# Mutating an antibody Fv against an Ideonella DUF190 protein

The target was a DUF190 domain-containing protein from Ideonella. The antibody sat on a mostly helical site, where alanines and leucines lay among glutamines, bordered by loop residues and the target's N-terminus.

Target sequence: MQGFQITIFTGEGRRHGHQTMGAWLLETVRQLGIRGATLSTGVEGIGRDGRLHSAHFFELADQPVTLTLVVTEAQWALLAQALTQAQADLFYVKVPAEFGVLGAPNPPA

Starting Fv: VH: QITLKESGPTLVKPTQTLTLTCTFSGFSLSTSGMAVSWIRQPPGKALEWLASIIGETLKVYNPSLKSRLTVTKDTSKNQVVLTMTNMDPVDTATYYCARVYKLKFDYWGQGTLVTVSS VL: DIQMTQSPSSLSTSVGDRVTITCRASQDIDHYLAWYQQKPGKAPKLLIYDADTLQSGVASRFSGSGSGTDFTFTISSLQPEDVATYFCQQSSSFPLTFGQGTKLEIK

Backbone model:
Amino acid sequence: MQGFQITIFTGEGRRHGHQTMGAWLLETVRQLGIRGATLSTGVEGIGRDGRLHSAHFFELADQPVTLTLVVTEAQWALLAQALTQAQADLFYVKVPAEFGVLGAPNPPA
Amino acid sequence: QITLKESGPTLVKPTQTLTLTCTFSGFSLSTSGMAVSWIRQPPGKALEWLASIIGETLKVYNPSLKSRLTVTKDTSKNQVVLTMTNMDPVDTATYYCARVYKLKFDYWGQGTLVTVSS
Amino acid sequence: DIQMTQSPSSLSTSVGDRVTITCRASQDIDHYLAWYQQKPGKAPKLLIYDADTLQSGVASRFSGSGSGTDFTFTISSLQPEDVATYFCQQSSSFPLTFGQGTKLEIK
């Protein structure tokens, strides 16, 4: 099927209300009925601010965090609207993609 | 209880502007994934999606009609307003507003027939 | 735009019969398909979403199946109150589009 691969970049030190940004992102995706999102953490990275972000500095809690998912055009509209309305101010990449499930069983007759 | 109701003129002359109001209750557009949409159905023909207002600010229009359509909301009155310019006899249809949640049209208004004729 | 084509355009059958209606999308929409029932002079009613999930409060004789481009709607045992027009609708891409409908009548 046709849609987009979305990657949203944040950090472990970012928060939205009482949640980490990563946890808030996953919950938002779930509440929109979007399936198949992965939250990943990195050990180290150079952010868009040009700073080193690292798990090695535990007290800073500044590990890179990314959310990766695939969406249809209509699902992207829902997600983008929700993130914009929440003023999350997140950097993202949107790439056109074809995606699907290989070897899916046929429904019983 | 969730309800939607369309209101506005039932007869419009060609070239005039149609303004329809959807008054709804039992839900809020501030809920994530919530939308109100306008859909029309010419007599005996398929439903055609016109526009949606998604959440507080996002508006999406059918590209074939985008130059003629404006959708706005009045949150204080739980109303969504559709404006459609330059009406023509081919625009004669029943106009519905509907709640959309997670991209499914789960509650519909009763519809209002709008006739466009001289 | 994604075109939705329904078959048959009309169907006349007997109470208690199994009814099958098909819907074909012009491109892959995975499972993002809904089925609606519309009685004369009334608004559509959502029956099935995500191709195969029954909406709350809808009778269990209604079901859906399929994915990708080919979808099937089934009434396991037709009841008199099921006389209506049935529509599919895709929710993968804008503009959101509907099938032309299948008019169901009882002999």

All structures and binding outcomes here were computed from models of the complex, not measured. Residues are numbered sequentially along each chain, not by an antibody scheme. Each variant was compared with its parent, the best design up to that point.

## 1. Light-chain Phe94Tyr

Light-chain Phe94Tyr came out behind the starting design in the prediction. Phe94 had rested against target Glu73, Ala74 and Ala77, with a backbone hydrogen bond to Glu73. Tyrosine adds only a hydroxyl, which may have been hard to accommodate, but the variant could not be placed reliably enough to tell. Phenylalanine stayed.

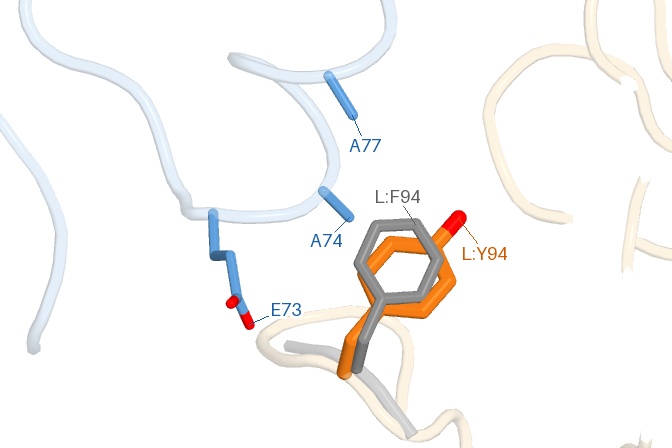
Light-chain Phe94Tyr laid onto the parent's pose, with the old side chain gray, the new one orange, and target Glu73, Ala74 and Ala77 blue. Each close-up shows one of several predicted models, with close polar atoms joined by dashes; only those that persist from model to model count as bonds in the text.

## 2. Light-chain His31Asp

Predicted affinity increased with light-chain His31Asp. Histidine had simply leaned against target Arg35, whereas aspartate formed a salt bridge with it. Giving that positive loop residue a negative partner probably explains the gain, and Asp31 was carried forward.

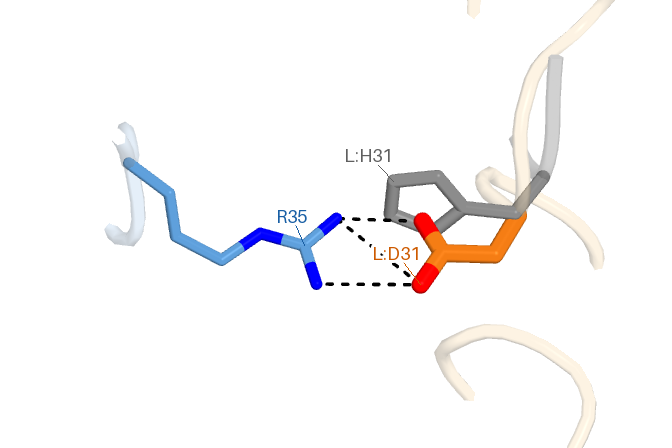
Light-chain His31Asp beside target Arg35.

## 3. Heavy-chain Leu103Thr

Heavy-chain Leu103Thr badly underperformed in silico. In the parent, this CDR-H3 leucine covered Ala74, Gln75 and Leu78 on a target helix. The variant had no dependable pose. Threonine is shorter and more polar, so it plausibly could not cover the same largely nonpolar patch. Leucine was retained.

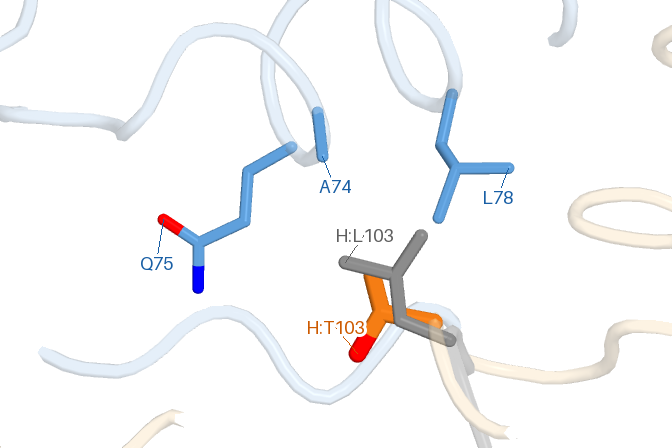
Heavy-chain Leu103Thr with target Ala74, Gln75 and Leu78.

## 4. Heavy-chain Glu56Asp

With heavy-chain Glu56Asp, predicted affinity was far lower. Glu56, in CDR-H2, had lain against target Gln85 and made a backbone hydrogen bond to it. Aspartate keeps the charge but is one methylene shorter, so reach or loop shape may have mattered. The modelled complex was too uncertain to say which, and the mutation was dropped.

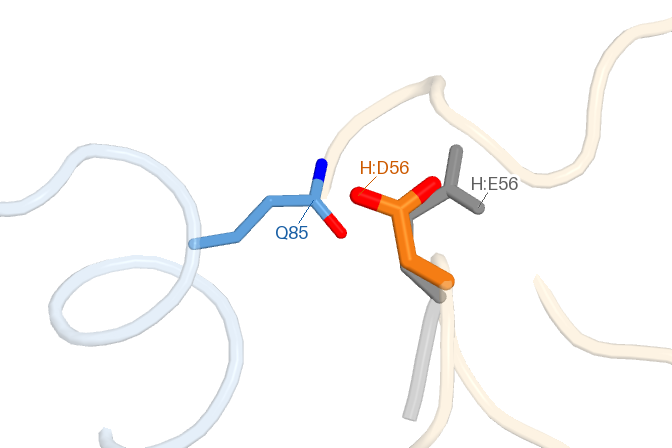
Heavy-chain Glu56Asp laid onto the parent's pose near target Gln85.

## 5. Light-chain Asp30Glu

Light-chain Asp30Glu made the Fv much less likely to bind, by the model. Asp30, in CDR-L1, had contacted target Met1, and no trustworthy arrangement emerged with the longer glutamate. That contact alone does not explain so large a loss. The parent kept aspartate.

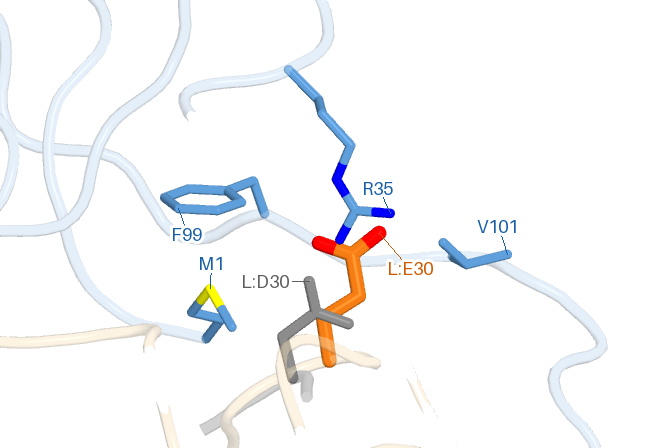
Light-chain Asp30Glu with target Met1, Arg35, Phe99 and Val101.

## 6. Heavy-chain Ser32Leu

Heavy-chain Ser32Leu came out far ahead in the prediction. The CDR-H1 serine had only grazed target Leu32 and Ala82, while leucine settled against both of them, plus target Thr28 and Gln31. It likely filled an underused space between helices with nonpolar surface. Elsewhere, light-chain Asp30 gained a salt bridge with target Arg35. This variant became the parent.

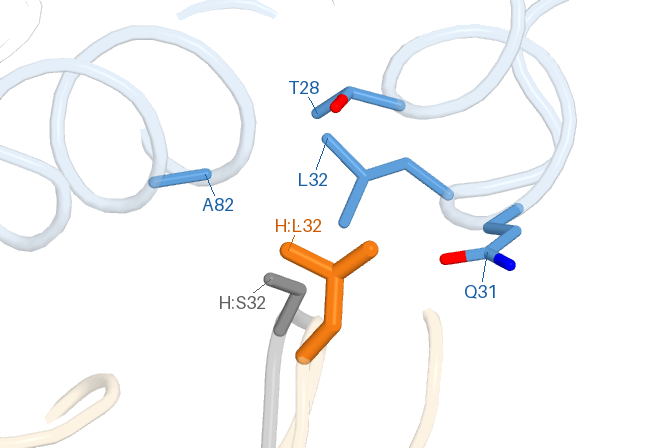
Heavy-chain Ser32Leu among target Thr28, Gln31, Leu32 and Ala82.

## 7. Light-chain Phe94His

Light-chain Phe94His left predicted affinity about where it was. Histidine kept the backbone hydrogen bond to target Glu73 and the packing against Glu73 and Ala74. It lost target Ala77 but added another hydrogen bond to Glu73, while light-chain Tyr32 picked up contact with target Arg35. The gains and the loss may have cancelled, and Phe94 remained.

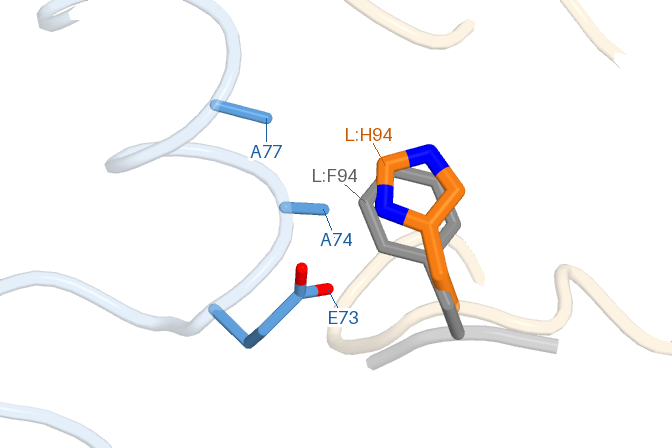
Light-chain Phe94His with target Glu73, Ala74 and Ala77.

## 8. Heavy-chain Leu58Phe

Heavy-chain Leu58Phe ran roughly level with the parent in silico. The CDR-H2 leucine had touched target Ala77 and Gln81. The ring also reached target Ala80, and heavy-chain Ile54 gained contact with Ala77. The broader contact brought no clear predicted benefit, so the mutation was not kept.

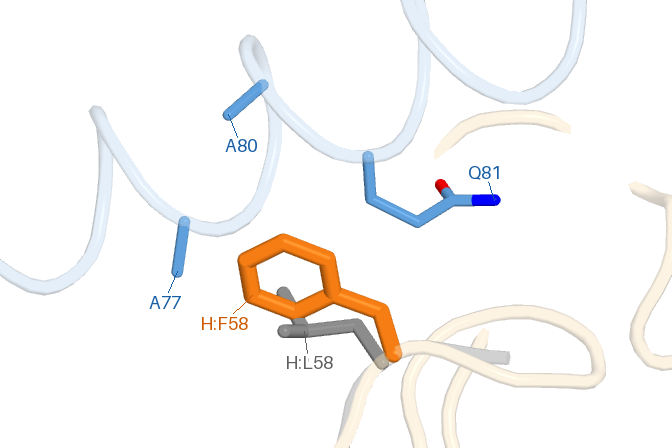
Heavy-chain Leu58Phe beside target Ala77, Ala80 and Gln81.

## 9. Light-chain Ser91Gly/Phe94Leu

Predicted affinity decreased with light-chain Ser91Gly/Phe94Leu. Ser91 had brushed target Thr72 and Ala74, and glycine brushed only Ala74. Leu94 preserved the contacts with target Glu73 and Ala74 but lost Ala77. Heavy-chain Lys102 also lost its hydrogen bond to the backbone of target Gln31. A looser CDR-L3 or reduced packing could be responsible, but neither mutation was tested alone. Both were discarded.

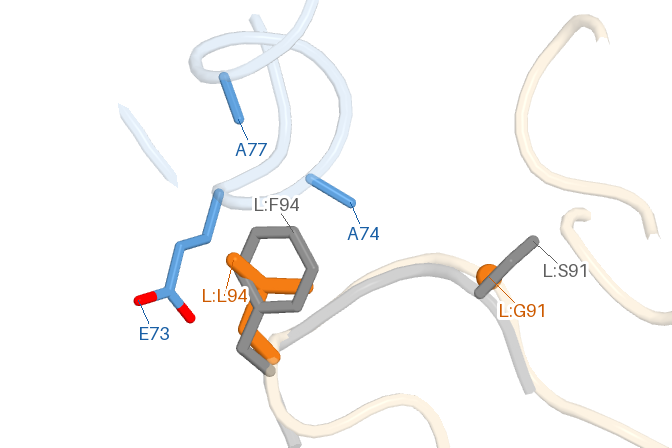
Light-chain Ser91Gly/Phe94Leu with target Glu73, Ala74 and Ala77.

## 10. Heavy-chain Gly33Val

Heavy-chain Gly33Val fell far behind in the prediction. Glycine had made only glancing contact with target Leu32 and Leu78. Valine pressed against target Gln31 and Leu32, but the neighboring heavy-chain Leu32 lost both of those partners and target Thr28, picking up target Gln85 instead.

Valine appears to have pushed that leucine out of its seat. New contacts from heavy-chain Thr57 to target Gln81 and heavy-chain Lys102 to target Gly33 did not compensate, and the parent was unchanged.

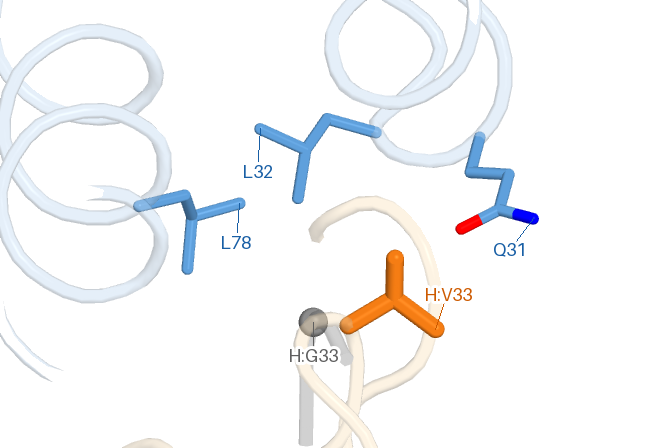
Heavy-chain Gly33Val near target Gln31, Leu32 and Leu78.

## 11. Light-chain Ser93Tyr

The light-chain Ser93Tyr variant was less likely to bind, by the model. Serine had skimmed target Glu73 and Ala74, whereas tyrosine lay against target Gln2 and hydrogen-bonded to its backbone. However, light-chain Asp30 lost its salt bridge with target Arg35, light-chain Tyr32 traded target Met1 for Arg35, and heavy-chain Ile54 lost target Gln81. Those disturbances probably cost more than the new contact returned, so serine stayed.

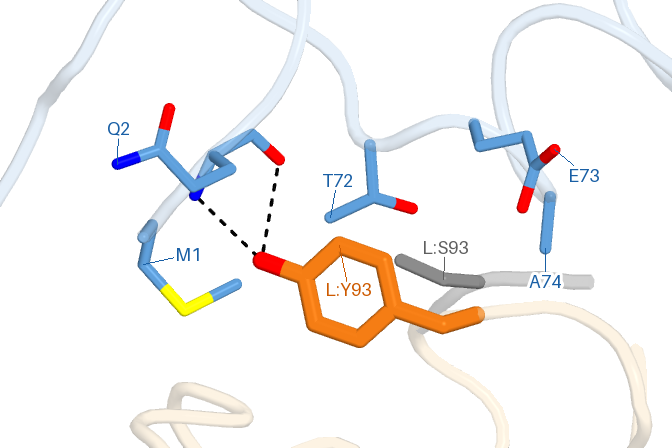
Light-chain Ser93Tyr with target Met1, Gln2, Thr72, Glu73 and Ala74.

## 12. Heavy-chain Leu58Lys

Heavy-chain Leu58Lys made little difference to predicted affinity. Lysine kept leucine's contact with target Gln81 and gave up Ala77. Together with the phenylalanine result, this suggested a tolerant position. Lysine was not carried forward.

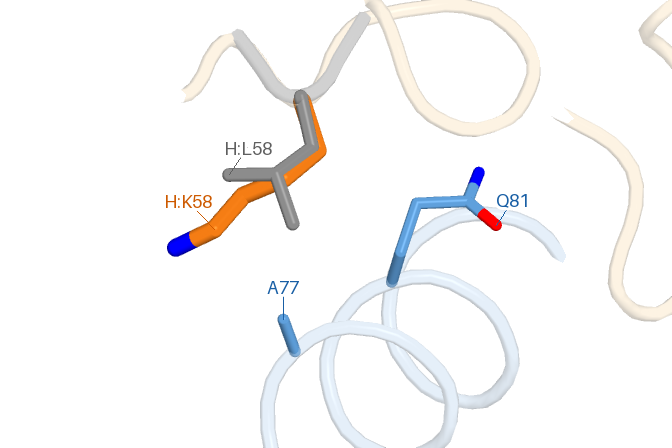
Heavy-chain Leu58Lys beside target Ala77 and Gln81.

## 13. Light-chain Tyr32Arg

Light-chain Tyr32Arg underperformed the parent in silico. Tyrosine had nestled against target Met1, Thr72 and Gln75 and hydrogen-bonded to Gln75. Arginine lost these interactions and placed a positive charge close to target Arg35. Lost packing and repulsion probably both contributed, and tyrosine was kept.

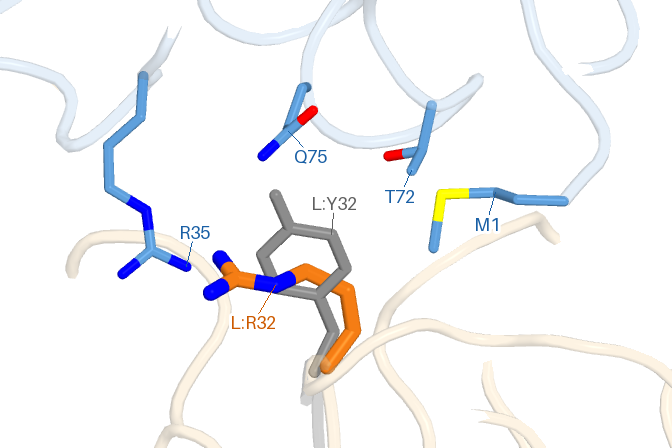
Light-chain Tyr32Arg with target Met1, Arg35, Thr72 and Gln75.

## 14. Heavy-chain Leu58Arg/light-chain Leu96Phe

Heavy-chain Leu58Arg/light-chain Leu96Phe outperformed the parent in silico. Arg58 retained the contacts with target Ala77 and Gln81 and added a backbone hydrogen bond to Gln81, which also gained a hydrogen bond from heavy-chain Thr57. Light-chain Leu96 had lacked a consistent partner on the target, but the larger phenylalanine reached Ala74.

The gain could reflect the hydrogen bonds, fuller burial of that alanine, or both, since no variant separated the mutations. Both were kept.

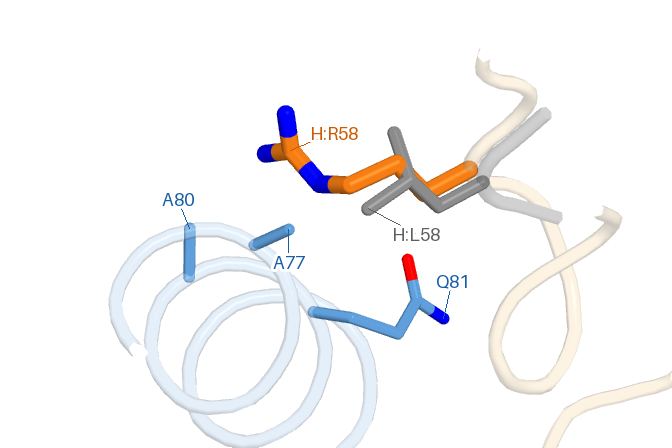
Heavy-chain Leu58Arg with target Ala77, Ala80 and Gln81.

## 15. Heavy-chain Ile54Gln

Predicted affinity decreased sharply with heavy-chain Ile54Gln. Isoleucine had sat against target Leu78 and Gln81. Glutamine touched target Ala77 instead, and heavy-chain Leu32 lost target Thr28. A flexible polar side chain was probably a poor substitute for a branched hydrocarbon beside the target's leucine. Ile54 remained.

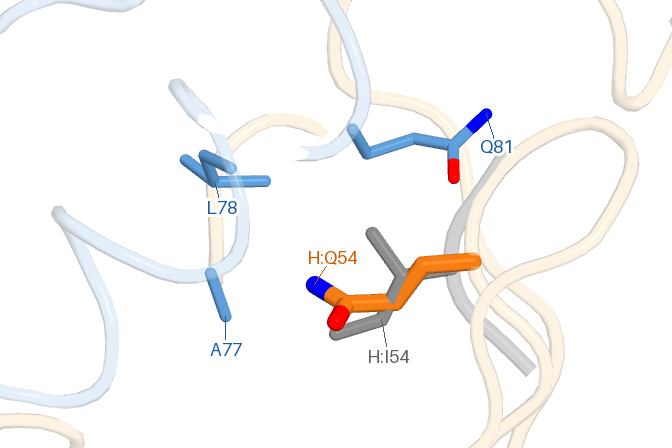
Heavy-chain Ile54Gln near target Ala77, Leu78 and Gln81.

## The final design and what this target wants

The best design overall was variant 14, with far higher predicted affinity than the start. It carried heavy-chain Ser32Leu/Leu58Arg and light-chain His31Asp/Leu96Phe.

Final Fv: VH: QITLKESGPTLVKPTQTLTLTCTFSGFSLSTLGMAVSWIRQPPGKALEWLASIIGETRKVYNPSLKSRLTVTKDTSKNQVVLTMTNMDPVDTATYYCARVYKLKFDYWGQGTLVTVSS VL: DIQMTQSPSSLSTSVGDRVTITCRASQDIDDYLAWYQQKPGKAPKLLIYDADTLQSGVASRFSGSGSGTDFTFTISSLQPEDVATYFCQQSSSFPFTFGQGTKLEIK

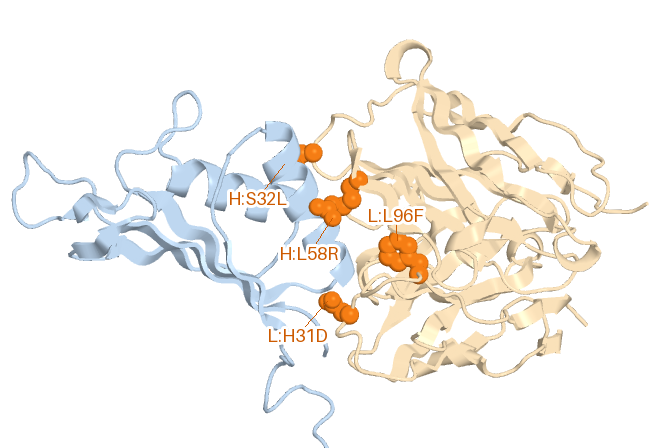
The whole final complex, with the target pale blue, the binder pale orange, and side chains that differ from the start as orange spheres.

On the target's helices, the predictions favored nonpolar side chains: heavy-chain Leu32 against target Thr28, Gln31, Leu32 and Ala82, and heavy-chain Ile54 and Leu103 around target Leu78. They also favored glycine at heavy-chain 33, apparently to leave its neighbor room, and glutamate at heavy-chain 56 beside target Gln85.

Around target Met1 and Arg35, they favored light-chain Asp30, Asp31 and Tyr32. Light-chain 94 did about equally well with phenylalanine or histidine. Heavy-chain 58 accepted varied side chains, and arginine there was favored in combination with light-chain Phe96.

The models argued against polar replacements at heavy-chain 54 and 103, positive charge near target Arg35, tyrosine at light-chain 93 or 94, and added bulk that displaced existing contacts. Even swaps between aspartate and glutamate carried large predicted penalties at light-chain 30 and heavy-chain 56, so preserving charge alone was not enough.